Target, bacterial 7,8-dihydroneopterin aldolase: MIIKINEIQLFGYHGLYEEEKENGQNFIISLSIDIDYMDNNDKIENTLDYTKILNEVKDTFNQKRYNLIESLAVAISDNLMTNKKIKSLDISIKKESPPIDAKLSSVEVNLRKIR

Starting design, a 76-residue minibinder: MTPEELLAEAQRLFRQADLSPWNRKKYGNIINNFERLLKAAQAGDEEALVKLERNIRWVERAIEELRAILAEQAAQ

Predicted structure:
């Protein structure tokens, strides 16, 4: 069963550029989570708790500043994969490009973790 | 535009626009940082001047985006 949590918006100071560290920016995080099929009997303890997932994403996102968004993606995915119900996880992290020499609107990292 | 003119325009648009909490934090941080750098550069801080120049493009983009937000709000 695939559960998608789309476009989690978080404000943070991740980035290699000094202006990113000082100004901050919005990050957009999307998750695609594969869990083993089970009869949950309409009970949250028998399935993936979306609120708990969101809190773990927020906590990891805010706990440490990363220079590289791929490092942020690794940190978030590793923490989420401690949940043994998760068979595999895709994470996407997107940020606006710094307004410098290139005509580039955004940078996006996609990472897949398989159990 | 001079750094002083950029700051004044960004501040004017920021006060005028009806911003989400996300956009208020984004543009507020850019504007406040630019103001601090401008004051330091005017006081003779050469490192602040270099940082100020790097931040010009951030403020220019903020102005463009704030103008687009205001135009969208006026069309409603």
């Amino acid at each position: 069963m695939i559960i998608k949590i789309n476009e989690i918006q978080l404000f943070g100071y991740h980035g290699l550029y000094e202006e990113e560290k000082e100004n901050g920016q919005n990050f957009i995080i999307s998750l695609s989570i594969d869990i083993d099929y089970m009869d949950n009997n309409d009970k949250i303890e028998n399935t993936l708790d979306y609120t708990k997932i969101l809190n773990e994403v927020k906590d990891t996102f805010n706990q440490k500043r990363y220079n590289l968004i791929e490092s942020l993606a690794v940190a978030i995915s590793d923490n989420l994969m401690t949940n043994k119900k998760i068979k595999s996880l895709d994470i996407s992290i997107k940020k606006e490009s710094p307004p410098i020499d290139a005509k580039l609107s955004s940078v996006e990292v996609n990472l897949r973790k398989i159990r | 535009m001079t750094p002083e003119e950029l700051l004044a325009e960004a501040q004017r648009l920021f006060r005028q626009a009806d911003l989400s909490p996300w956009n208020r934090k984004k543009y507020g941080n850019i504007i406040n940082n630019f103001e601090r750098l401008l004051k330091a550069a005017q006081a003779g801080d050469e490192e602040a001047l270099v940082k100020l120049e790097r931040n010009i493009r951030w403020v220019e983009r903020a102005i463009e985006e704030l103008r687009a937000i205001l135009a969208e709000q006026a069309a409603q």

The site on the target comprised helical residues E19, E22 and N23, strand residues Q9, L10, F11, N26 and E96, and loop residues Y13 and S97 to I100. The binder faced it with its second and third helices. All structures and binding effects described here were computed, not measured. Each design was compared with its parent, the best design up to that point.

K26H, in helix 2 of the starting design, gave a large predicted loss. The lysine had formed a salt bridge with target E96, and the variant could not be placed reliably on the target. Histidine is shorter and mostly uncharged, so it probably could not sustain that pairing.

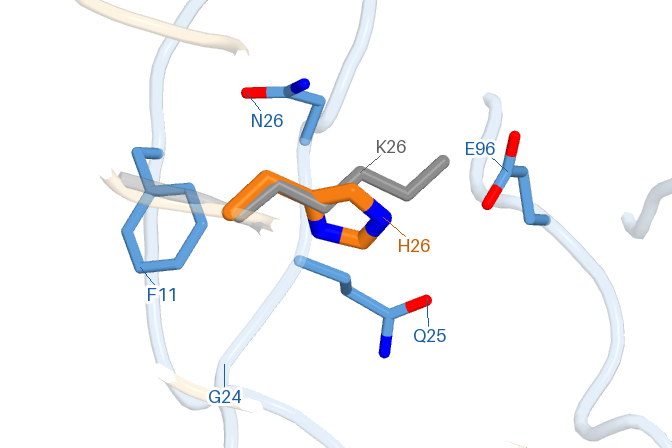
K26H overlaid on the parent's pose near target F11, N26 and E96, with the old side chain gray, the new one orange and target residues blue. These views use one predicted model apiece and draw its polar contacts as dashes; the text counts only contacts that most of the models share.

R36Q+R54Q+R57K was expected to reduce affinity sharply, and its binding mode was uncertain. In helix 3, R54 had rested against target E19 and R57 against target P99 and I100, while R36 in helix 2 had no consistent contact. Losing two positive charges beside an acidic site may have mattered, but no single change could be blamed.

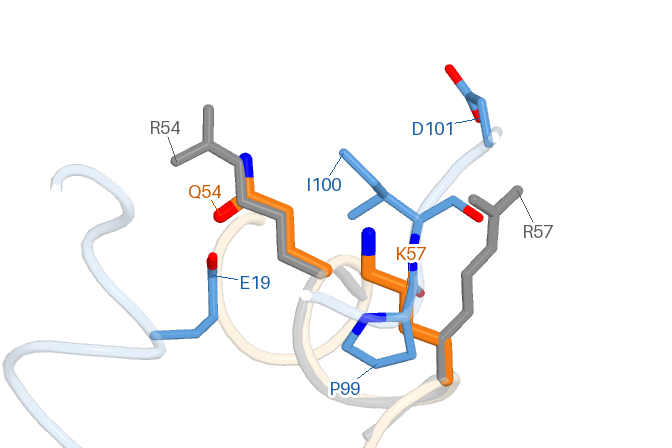
R54Q and R57K overlaid on the parent's pose near target E19, P99 and I100.

K25G+K26S+I30F, all in helix 2, was predicted to be highly damaging. The original residues had met target F11, E96 and N23, respectively, and no dependable pose emerged without them. Loss of the K26 salt bridge, a helix-weakening glycine and crowding by phenylalanine were all plausible causes.

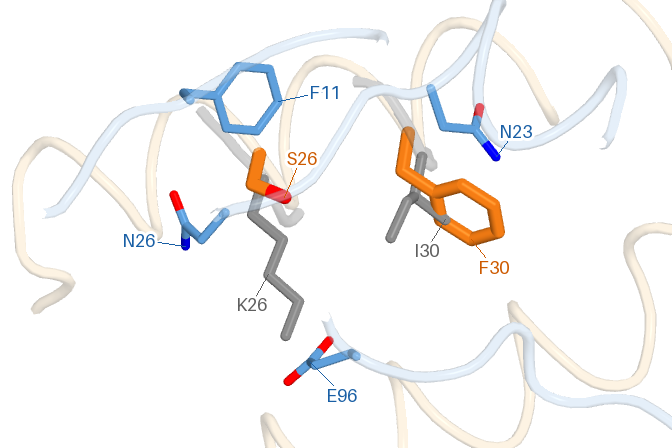
K26S and I30F overlaid on the parent's pose near target F11, N23 and E96.

With N33S+R57A+R61Q, the predicted loss was large and the pose unresolved. N33 in helix 2 had hydrogen-bonded to target N23. In helix 3, R57 had lain on the target's proline loop, and R61 had paired with E96, bonded to the S97 backbone and touched P99. The shorter replacements probably could not maintain this network, though their effects were not separated.

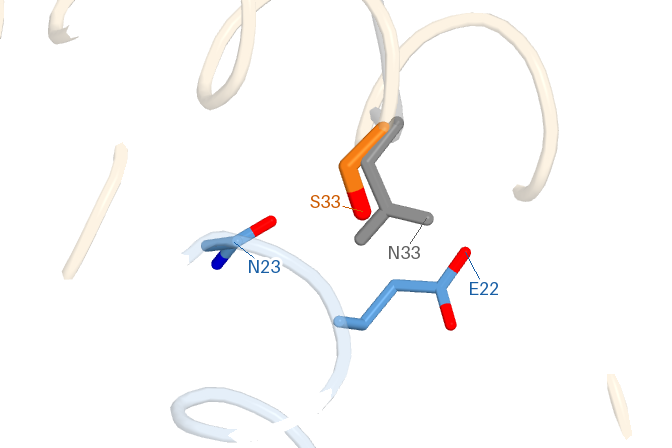
N33S overlaid on the parent's pose beside target E22 and N23.

N55D, in helix 3, was expected to reduce affinity greatly. The asparagine had hydrogen-bonded to target N23, and the variant found no convincing placement. Aspartate has nearly the same shape, which suggested a chemical cause: it lacks the amide hydrogen-bond donor and brings negative charge near target E19.

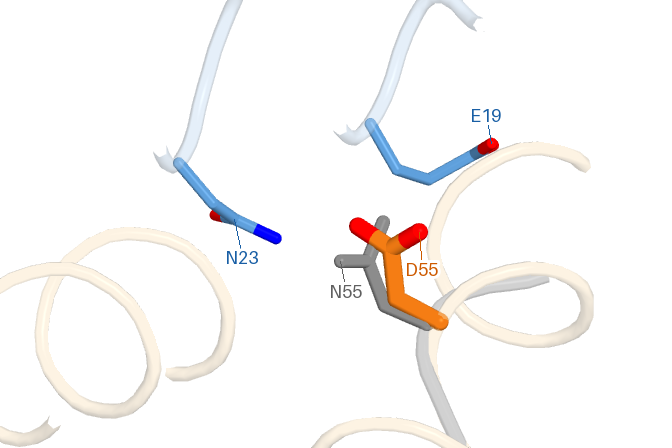
N55D overlaid on the parent's pose beside target E19 and N23.

R54N was predicted to be tolerated, with no clear benefit. The arginine had packed against target E19, which asparagine only grazed, while binder N33 gained a hydrogen bond to target E22. The long cation was apparently dispensable here, and the starting design remained the parent.

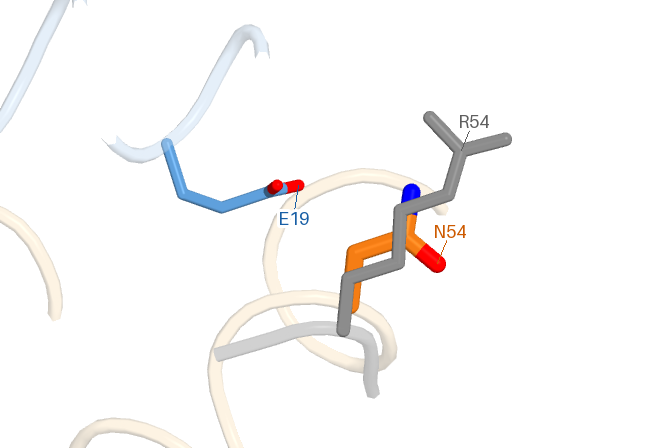
R54N beside target E19.

R57P brought a predicted gain and became the parent. Arginine had touched target P99 and I100, whereas proline kept only the P99 contact. A compact nonpolar ring may suit that surface, but proline usually strains a helix, and the contacts alone did not explain the gain.

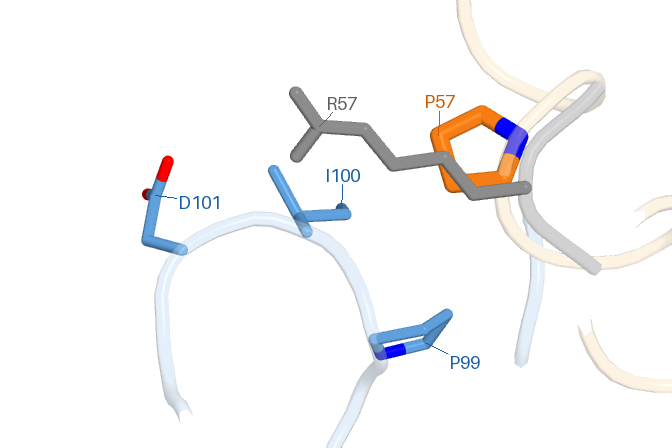
R57P beside target P99, I100 and D101.

N29G was expected to reduce affinity. From helix 2, the asparagine had hydrogen-bonded to target Y13 and the backbone of target N23, and had packed against N23 as well. Glycine scarcely reached the target, and a new contact between binder W22 and target F27 apparently did not make up for the missing bonds.

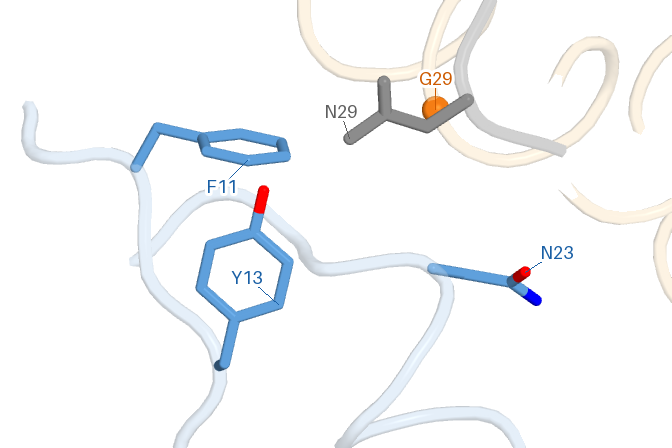
N29G near target F11, Y13 and N23.

P3D left predicted affinity essentially unchanged and was not kept. Neither residue made a lasting target contact from this position in helix 1, consistent with its distance from the interface.

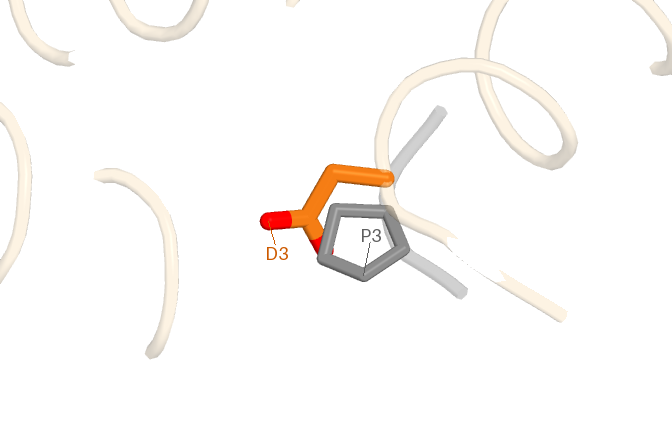
P3D, with no target residue close enough to be drawn.

K51R, in helix 3, was predicted to be neutral. Lysine had only brushed target E22, and arginine formed a salt bridge with it. Exposed ion pairs often add little because water already solvates both charges, which may have applied here. The parent stayed the same.

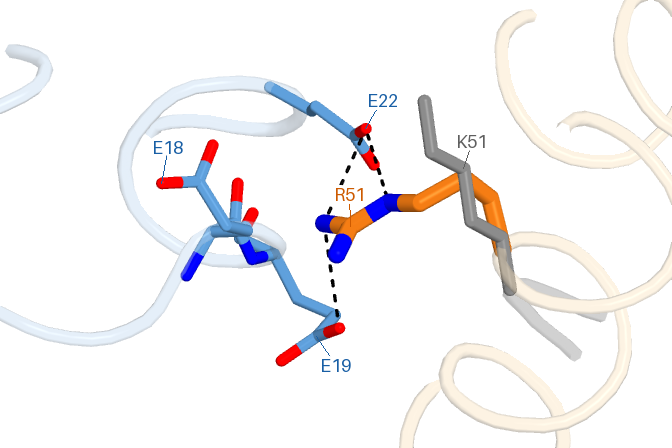
K51R near target E18, E19 and E22.

For N33Q, the outcome was a predicted loss. Asparagine had hydrogen-bonded to target N23, while glutamine bonded to the backbone of target N23 and G24 and packed against F11, with the binder in a different pose. The extra methylene probably did not fit the original geometry, even though the amide was preserved.

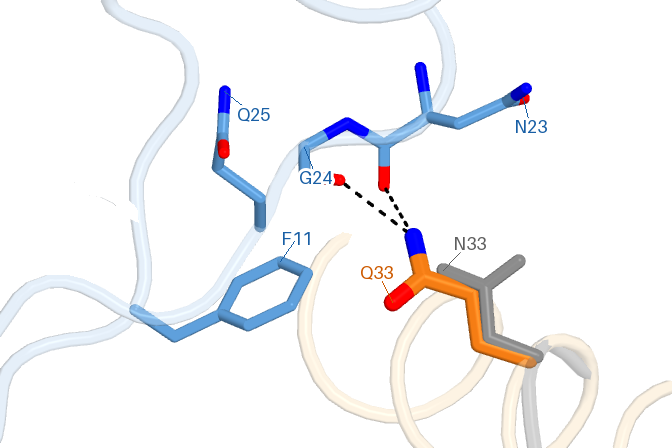
N33Q near target F11, N23 and G24, with the old binder overlaid on the new pose.

W22M+K25R+K51R was predicted to be advantageous, and all three changes passed into the new parent. In helix 2, methionine covered target Q9, L10, F11 and N26 as tryptophan had, and R25 took over the lysine's contact with F11. R51 again paired with target E22. Since K51R alone had been neutral, the gain probably involved one or both helix 2 changes. Flexible methionine might fit the strands better, and arginine can stack on an aromatic ring, but the contacts did not settle the matter.

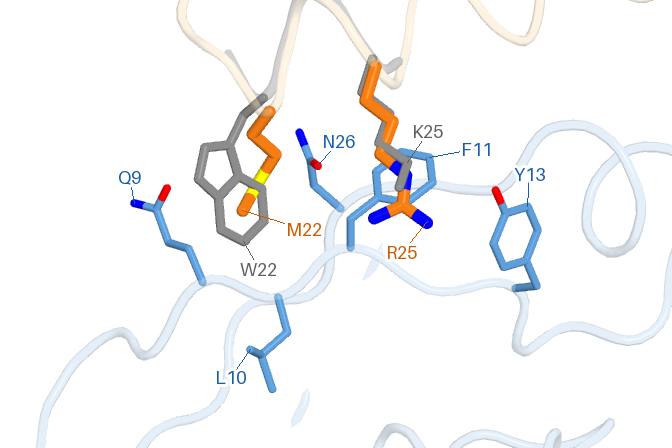
W22M and K25R against target Q9, L10, F11, Y13 and N26.

E65Q, in helix 3, was expected to enhance affinity and was carried forward. The glutamate had sat near the like charge of target E96. Glutamine hydrogen-bonded to E96 instead, and binder R61 gained packing against the same residue. The likely explanation was that repulsion had given way to attraction with almost no change in size.

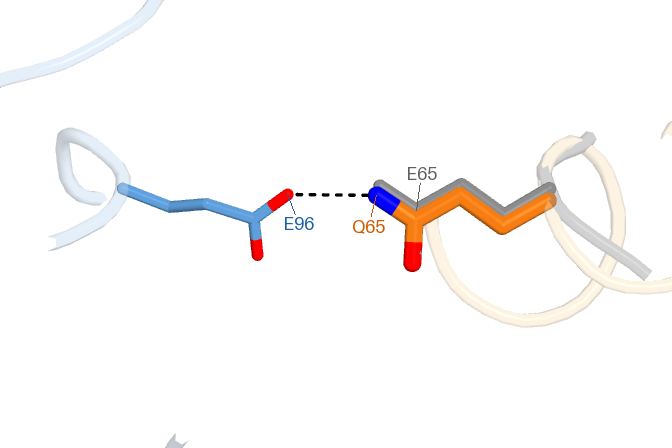
E65Q beside target E96.

A large predicted loss followed I30S+R54Y+R61F. S30 kept little of the isoleucine's contact with target N23, while Y54 packed against target E19, which arginine had by then only skimmed. F61 met target P98 but gave up the arginine's contacts with E96, S97 and P99. The bond from binder Q65 to E96 also disappeared, although binder K26 gained a contact with target F11. Dismantling the network around E96 was a plausible cause, but R61F was not tested alone.

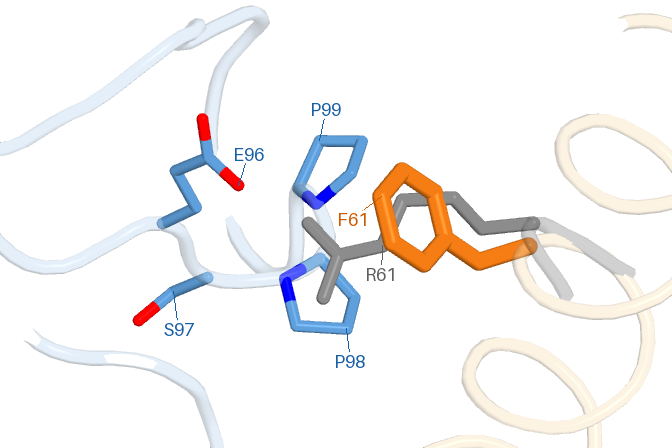
R61F beside target E96, S97, P98 and P99.

L37W+R51G+R54L was predicted to be severely damaging and yielded no trustworthy pose. L37 had made no steady target contact, R51 had paired with target E22, and R54 had hardly touched target E19. Those modest contacts did not readily explain the result. A bulky tryptophan in helix 2 or a glycine in helix 3 may have disturbed the binder itself.

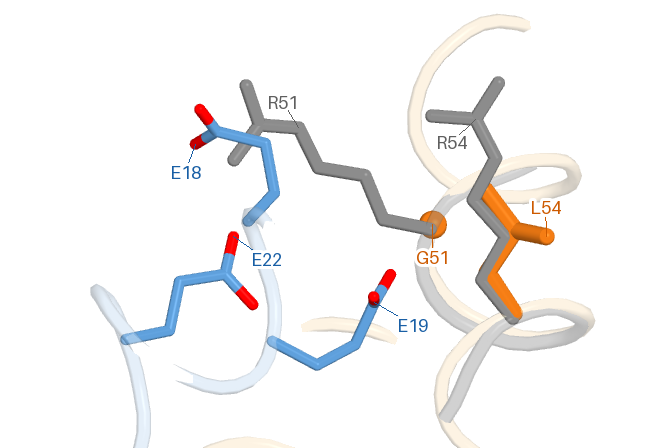
R51G and R54L overlaid on the parent's pose near target E18, E19 and E22.

N33H was expected to reduce affinity substantially. In the parent, asparagine had hydrogen-bonded to target N23 and the backbone of target E22, whereas histidine merely leaned against E22. Together with N33Q, this suggested that the position needed the particular reach and geometry of asparagine.

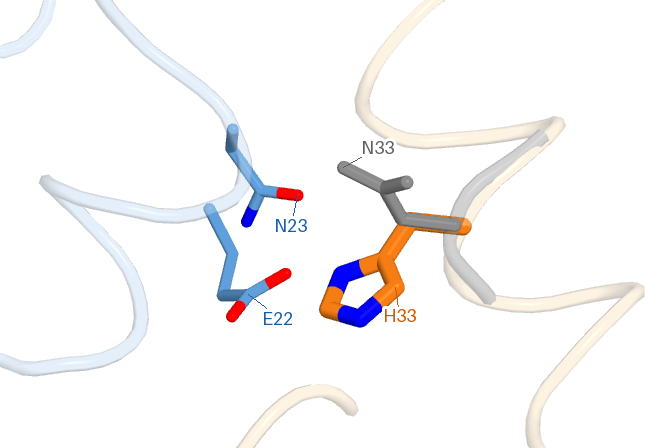
N33H beside target E22 and N23.

M22V+R25Q+W58Y produced a predicted loss. Valine retained the contact with target N26 but lost Q9 and L10, while glutamine still met target F11, which binder K26 now touched too. In helix 3, tyrosine kept target E19 and P99 but lost the tryptophan's contacts with P98 and I100. Smaller side chains probably covered both patches less well, though their individual costs were unknown.

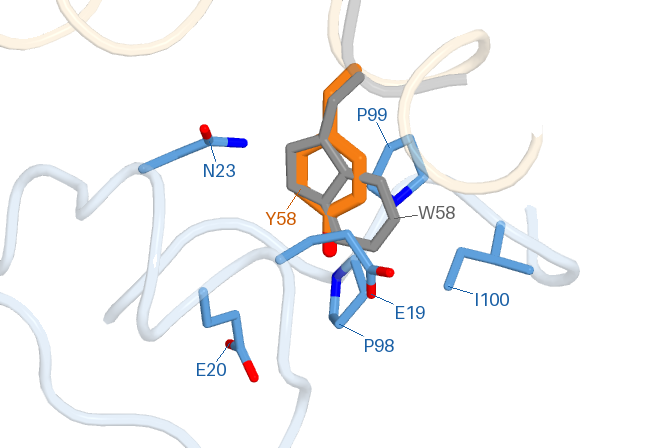
W58Y near target E19, P98, P99 and I100.

The best design overall carried W22M+K25R+K51R+R57P+E65Q. It had a confidently modelled interface and a large predicted gain over the start.

Final design: MTPEELLAEAQRLFRQADLSPMNRRKYGNIINNFERLLKAAQAGDEEALVRLERNIPWVERAIEQLRAILAEQAAQ

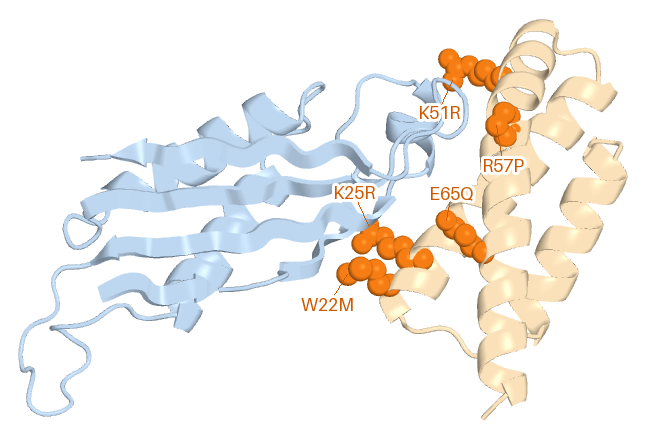
The final complex, with the target pale blue, the binder pale orange and side chains that differ from the start shown as orange spheres.

For this target, the predictions favored polar partners of the right length and charge around N23 and E96. Target N23 was best served by asparagines at binder positions 29, 33 and 55, with N29 also reaching target Y13 and I30 packing alongside. Target E96 was best served by cationic K26 and R61 and a neutral amide at position 65. The evidence for I30 and R61 came only from combined changes.

On either side, the predictions favored broad packing, with M22 and R25 on the target's strands and W58 spanning target E19 and P98 to I100. Proline was preferred at binder position 57, for unclear reasons. Position 51 accepted lysine or arginine, position 54 accepted asparagine, and position 3 accepted aspartate. The changes they disfavored were an acid at 55 or 65, histidine at 26, glycine at 29, larger residues at 33 and, less certainly, smaller side chains at 22 and 58.